Client: My target is RuvC from Paenibacillus, an endonuclease that cuts DNA crossover junctions.
Its sequence, possibly a single domain, is: MEGAMTHFVGIDPSTKTGFVRIGLDGTVLVEKLITSEHTEDVKRLSDLVEQIVIELNHDDVICIESLSIASKGSFANQMCGLQYMLRSKILGMGMTYINAAPTQLKKFVTGHHQAKKEAFILPLFKNYGYENSDDNIRDAYGLAQIARSVRTGVFANKKQEEVVRKVLQSAKA
My starting nanobody is: EVQLVESGGGLVQAGESLRLSCAASGSIADAEVVGWYRQPPGKQREGVAAITRLDITDYAESVKGRFAISKANAKNTVYLQMNSLRPEDTAVYYCKVVKSIDQYWGQGTQVTVSS

Folding the sequences together gives this model.
């Protein structure tokens, strides 16, 4: 493929990783649910990271949902591992990313930082004409739109602008 | 409800320049993105250049340094300056305006670059 214009990528890292790529004009280019069948933890997490980074292009503007700090246990340790493995790989490729906390994604999409997953459906349709039945892919779509709003400076409402301002402040740290 | 009309296409020799214009029937000042796309013969339509409401520009790698997008909000017009044209730039060029969830396309203008 010829060198494309800039794309905006949303990644929600998990055992069912939502991955969405959109163009500057808002066109959805890729919607994927990335999974791994490996049973051994390190192989599974490595496989997830490899599948994710294969999808990335050098000039992508990437927004990754960060892990909730309230999580505990073996599963949370694995998800923390996934987060750092992915981020380390992206940085090692000479790329960078934008962080969005789960509460920031919720506020960006719904206007409320503690919204339920079902509350994403109507605002995504209203603001972007977007529909998808998978909540992991809907999360990734919201993250892709955060990345796009950073570059375009266009917001559906004041709550989106507030989220992007905070996301950009964190990136400078 | 926004109509777009491209002009400035034609037949040119390799190495020459063309300037495309896209006249909009309404305001483009609040458009999220205004851009140029092209469809080469027998290929899918591809992005060429775009400019955002914040005046951030983006270009396909194949045209960087040769093409320049600009807009005149007062004239509701988008331009594409195409320098150092190559035969592979031969395509129908389309103007696109994105306003919220609405997308508007022009009819296209042919650019043919002969060697």
Where does it sit?

Consultant: Against the target's N-terminal stretch, its L24–D25 loop, and the helix ends and loops around Y128 and T152. Every structure and outcome here is computed rather than measured. Both chains are numbered sequentially, without an antibody scheme.

Client: What does L54G+S100G do?

Consultant: Predicted binding is improved. In CDR2, L54 lies against the target's T152 and G153, whereas glycine makes no lasting contact. Position 100, in CDR3, has none either way, and the binder's E32 loses its salt bridge to R148. The contacts don't explain the gain, and neither swap can be credited alone. This candidate becomes the working design.

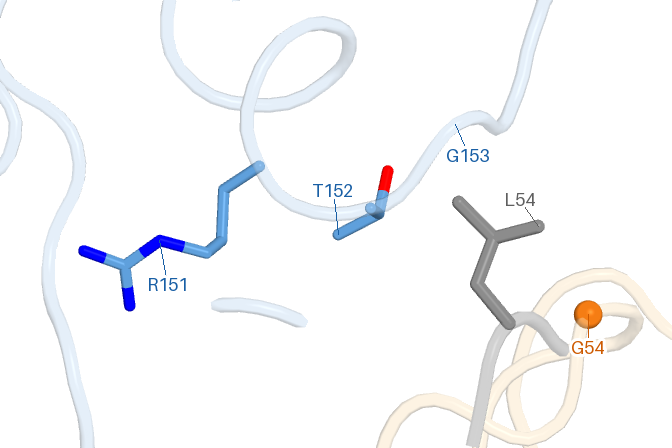
L54G near the target's R151, T152 and G153, with the old side chain gray, the new one orange and target residues blue. In every panel, a dashed line is a polar contact in that particular model; some don't hold up in repeat predictions, and the text doesn't count them.

Client: And D58N?

Consultant: It is predicted to be strongly deleterious. D58, in CDR2, hydrogen-bonds to the backbone and side chain of the target's T6. Asparagine touches M5, T6 and L24 but makes neither bond, which suggests this spot needs the carboxylate's two acceptor oxygens.

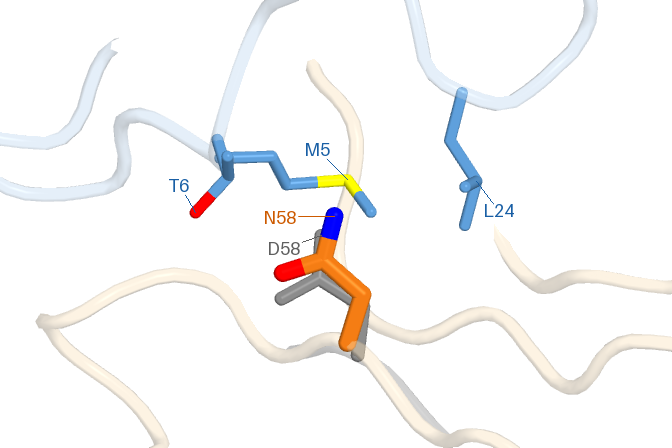
D58N with the target's M5, T6 and L24.

Client: How about T52L+R53P?

Consultant: Predicted binding is sharply reduced. In the working design's CDR2, T52 rests on the target's T152 and R53 grazes V154 and F155. The candidate has no reliable placement. Leucine's bulk or proline's constrained backbone could be responsible.

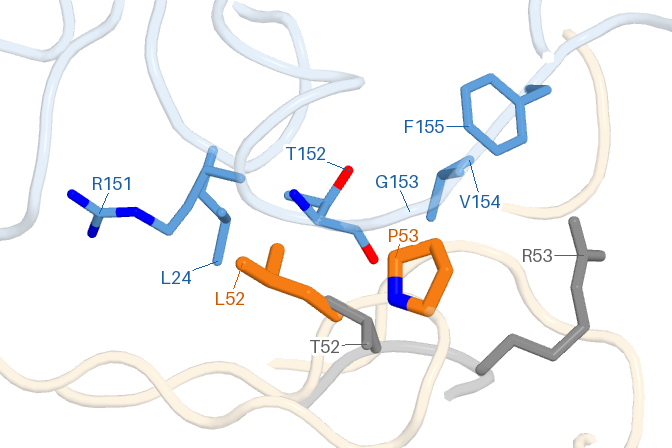
T52L+R53P laid onto the earlier design's pose, with the target's L24 and R151 through F155.

Client: What happens with I56G+Y59S?

Consultant: This CDR2 pair is predicted to be highly deleterious. Glycine gives up I56's contact with the target's T152. Y59 only brushes A4 and M5, and serine still brushes M5. Lost hydrophobic packing is a plausible cause, though the swaps aren't separated.

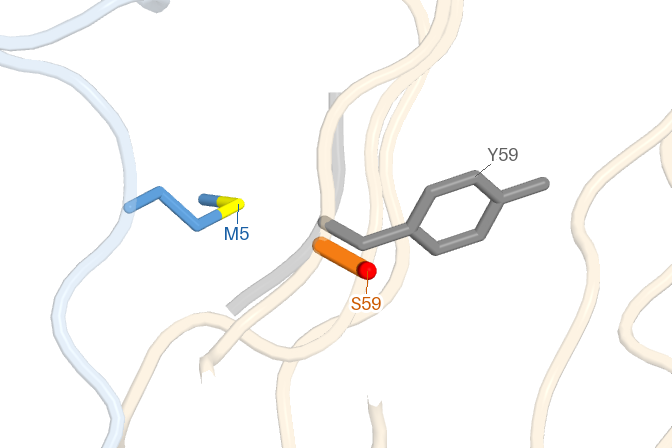
Y59S beside the target's M5.

Client: And I56F?

Consultant: The swap is predicted to be beneficial. Isoleucine reaches only the target's T152, while phenylalanine also covers L24 and R151, probably because a broad ring fills that surface better. The binder's T52 gains contact with V154, and R53 hydrogen-bonds to the F155 backbone. F56 joins the working design.

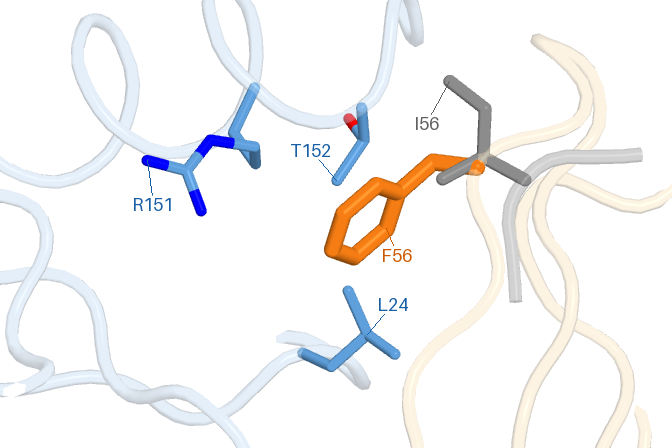
I56F among the target's L24, R151 and T152.

Client: What about T52L+R53L?

Consultant: Predicted binding is greatly reduced, and the docking becomes uncertain. In the working design, T52 nestles among the target's L24, T152 and V154 and bonds to the T152 backbone, while R53 bonds to F155. Both poorly scoring pairs at these positions add leucine at 52 and remove the arginine, so either change could be the cause.

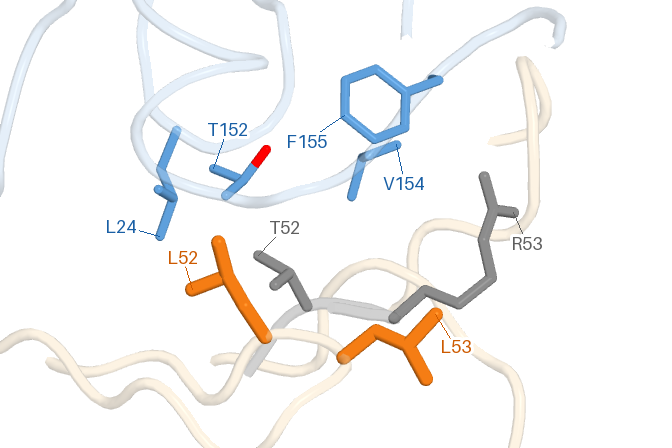
T52L+R53L with the target's L24, T152, V154 and F155.

Client: How does F56Y fare?

Consultant: Predicted binding is essentially unchanged. Tyrosine covers the same target residues, L24, R151 and T152, so the ring seems to do the work and the hydroxyl adds little. The working design keeps F56.

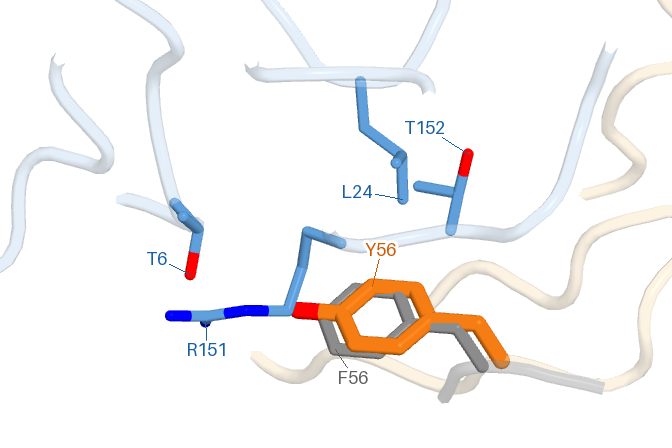
F56Y with the target's T6, L24, R151 and T152.

Client: And F56L+D58N?

Consultant: Together they are predicted to be severely deleterious. No dependable arrangement emerges once the ring over the target's L24, R151 and T152 and the carboxylate at T6 are both gone. D58N alone is already costly, so leucine's share is unclear.

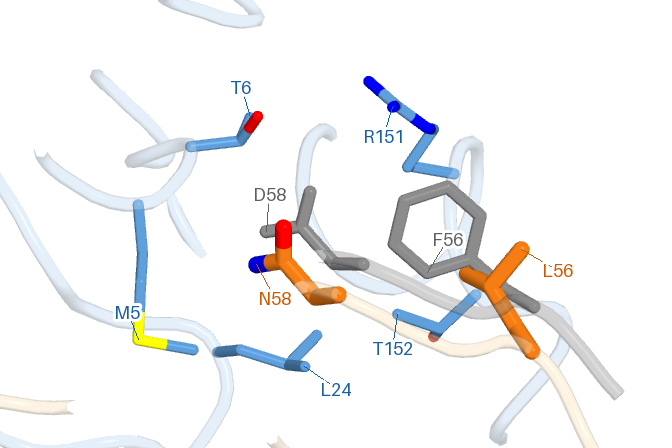
F56L+D58N with the target's M5, T6, L24, R151 and T152.

Client: What does V98R do?

Consultant: Predicted binding is reduced. V98, in CDR3, only skims the target's D25. Arginine hydrogen-bonds to the backbones of D25 and Y128, but also brings positive charge close to the target's R148. Repulsion may outweigh the new bonds.

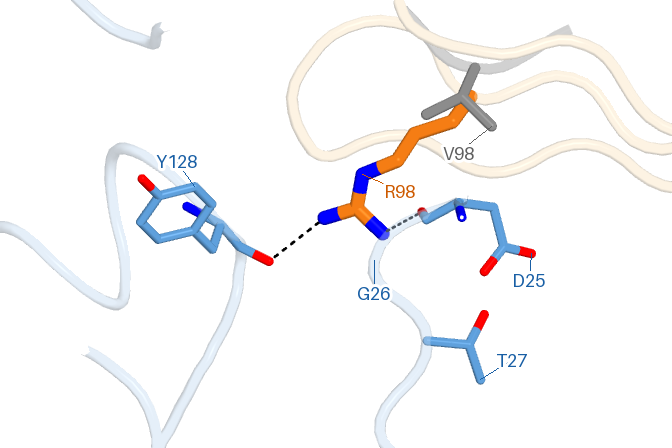
V98R near the target's D25, G26, T27 and Y128.

Client: How about G54K?

Consultant: It is predicted to be deleterious. Like glycine, lysine makes only glancing contact with the target's T152, G153 and V154. The contacts give no clear reason, though a long, charged side chain may be awkward here.

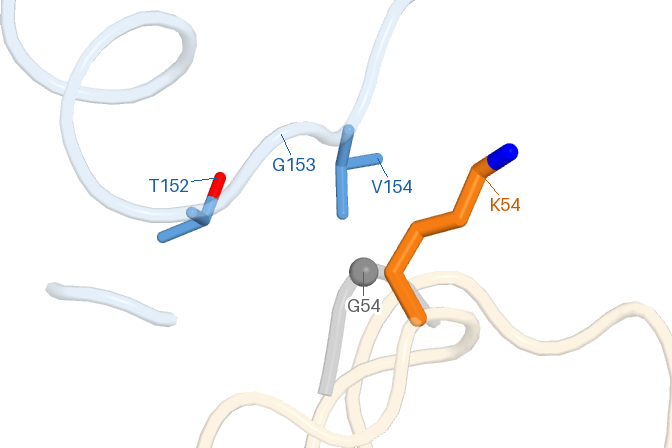
G54K beside the target's T152, G153 and V154.

Client: And F56I+I101S?

Consultant: Predicted binding is markedly reduced. Isoleucine at 56 loses the target's L24 and scarcely reaches R151 and T152, and the T52–V154 and R53–F155 contacts that came with the ring disappear. In CDR3, I101 lies against the target's Y128 and G129, while serine keeps only Y128. Reversing I56F likely accounts for some of the drop, and serine may add to it.

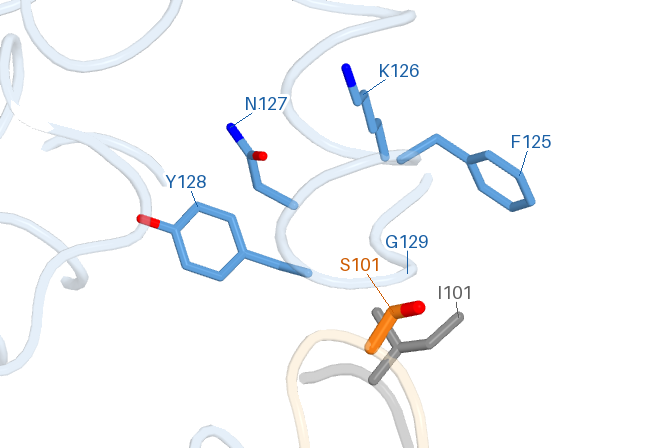
I101S with the target's F125 through G129.

Client: What about A50E?

Consultant: That is predicted to be strongly deleterious. A50, in CDR2, sits against the target's L24. Glutamate also reaches M5, but puts negative charge near the target's D25, and the binder's R53 loses its bond to F155. Both repulsion and crowding are plausible.

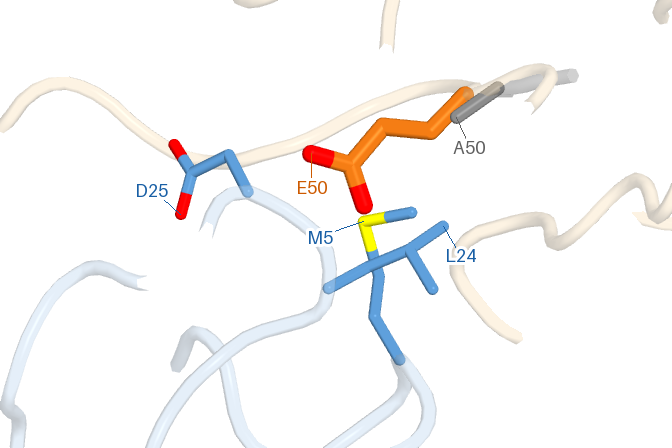
A50E with the target's M5, L24 and D25.

Client: What happens with G54S?

Consultant: Predicted binding is improved. Where glycine only grazes the target's T152, G153 and V154, serine hydrogen-bonds to the T152 backbone. A short polar side chain apparently suits this edge better than lysine's long one. The working design takes S54.

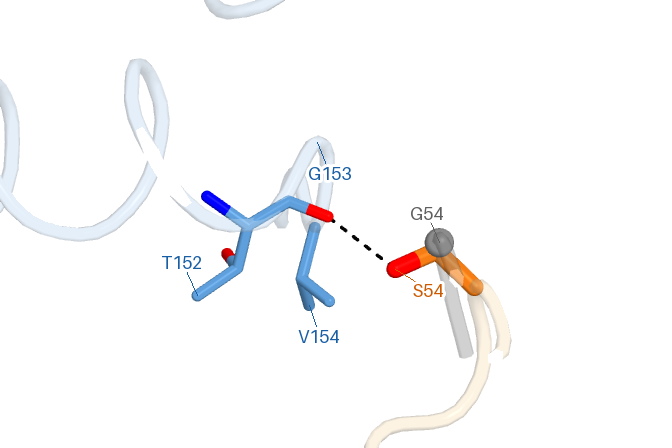
G54S beside the target's T152, G153 and V154.

Client: And F56N+V98N?

Consultant: Predicted binding is drastically reduced, with no trustworthy placement. F56 covers the target's L24, R151 and T152, while V98 hardly meets D25. Trading the ring for a small polar group is the likelier cause, but that is an inference.

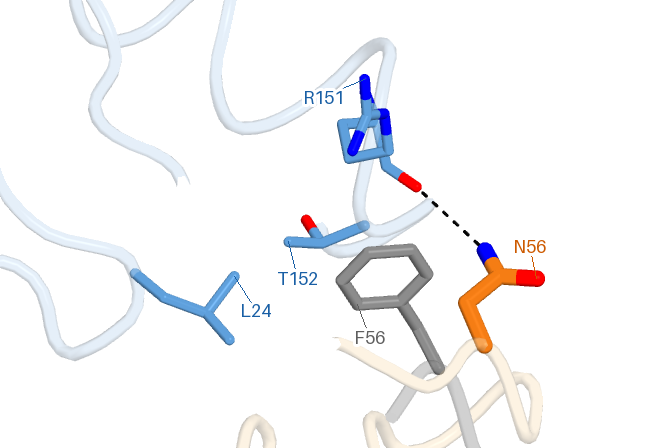
F56N with the target's L24, R151 and T152.

Client: How does T52V fare?

Consultant: It is predicted to be neutral. Valine has much the same shape as threonine and keeps the contacts with the target's L24, T152 and V154, so shape seems to matter more than the hydroxyl. T52 stays.

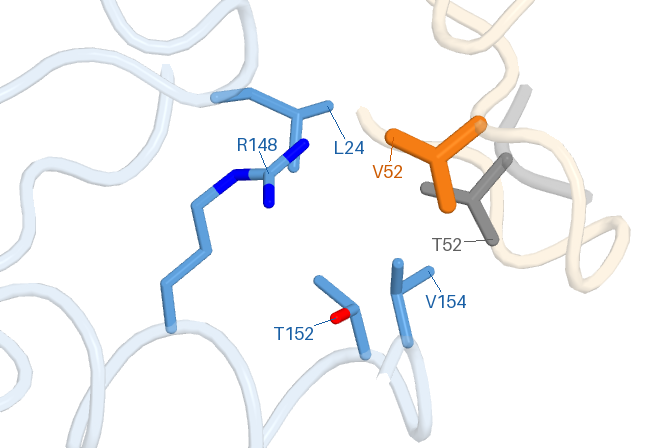
T52V with the target's L24, R148, T152 and V154.

Client: Which design comes out best overall?

Consultant: The one carrying L54S+I56F+S100G relative to the start. Its predicted binding is greatly improved, and its interface is modelled with confidence.
Its sequence is: EVQLVESGGGLVQAGESLRLSCAASGSIADAEVVGWYRQPPGKQREGVAAITRSDFTDYAESVKGRFAISKANAKNTVYLQMNSLRPEDTAVYYCKVVKGIDQYWGQGTQVTVSS

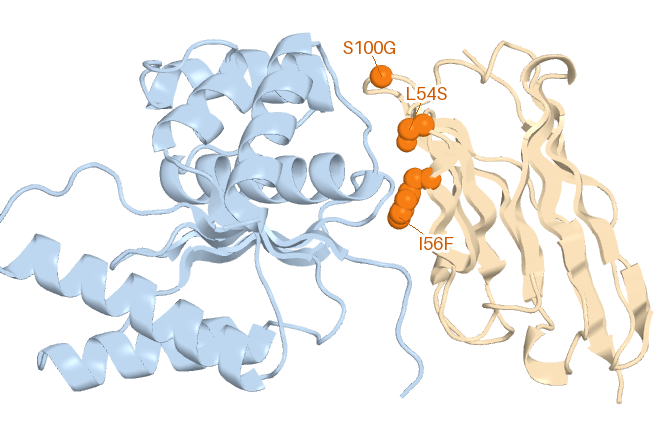
The whole final complex, with the target pale blue, the binder pale orange and side chains that differ from the start as orange spheres.

Client: So what does this target want from a binder?

Consultant: The predictions favor an interface led by CDR2: an aromatic ring at 56 over the target's L24, R151 and T152, aspartate at 58 bonding to T6, and serine at 54 bonding to the T152 backbone. Beside the target's L24, they favor alanine at 50 and threonine or valine at 52.

The best model also has the binder's R53 bonding to the F155 backbone, I101 against Y128 and G129, Y37 and K96 engaging D25, V33 on L24 and D25, and E61 bonding to G3. None of those is tested alone.

The predictions argue against asparagine at 58, lysine at 54, losing the ring at 56, or replacing 52 and 53 together with leucine and either proline or leucine. They also disfavor placing like charges together, as with glutamate at 50 near the target's D25 or arginine at 98 near its R148.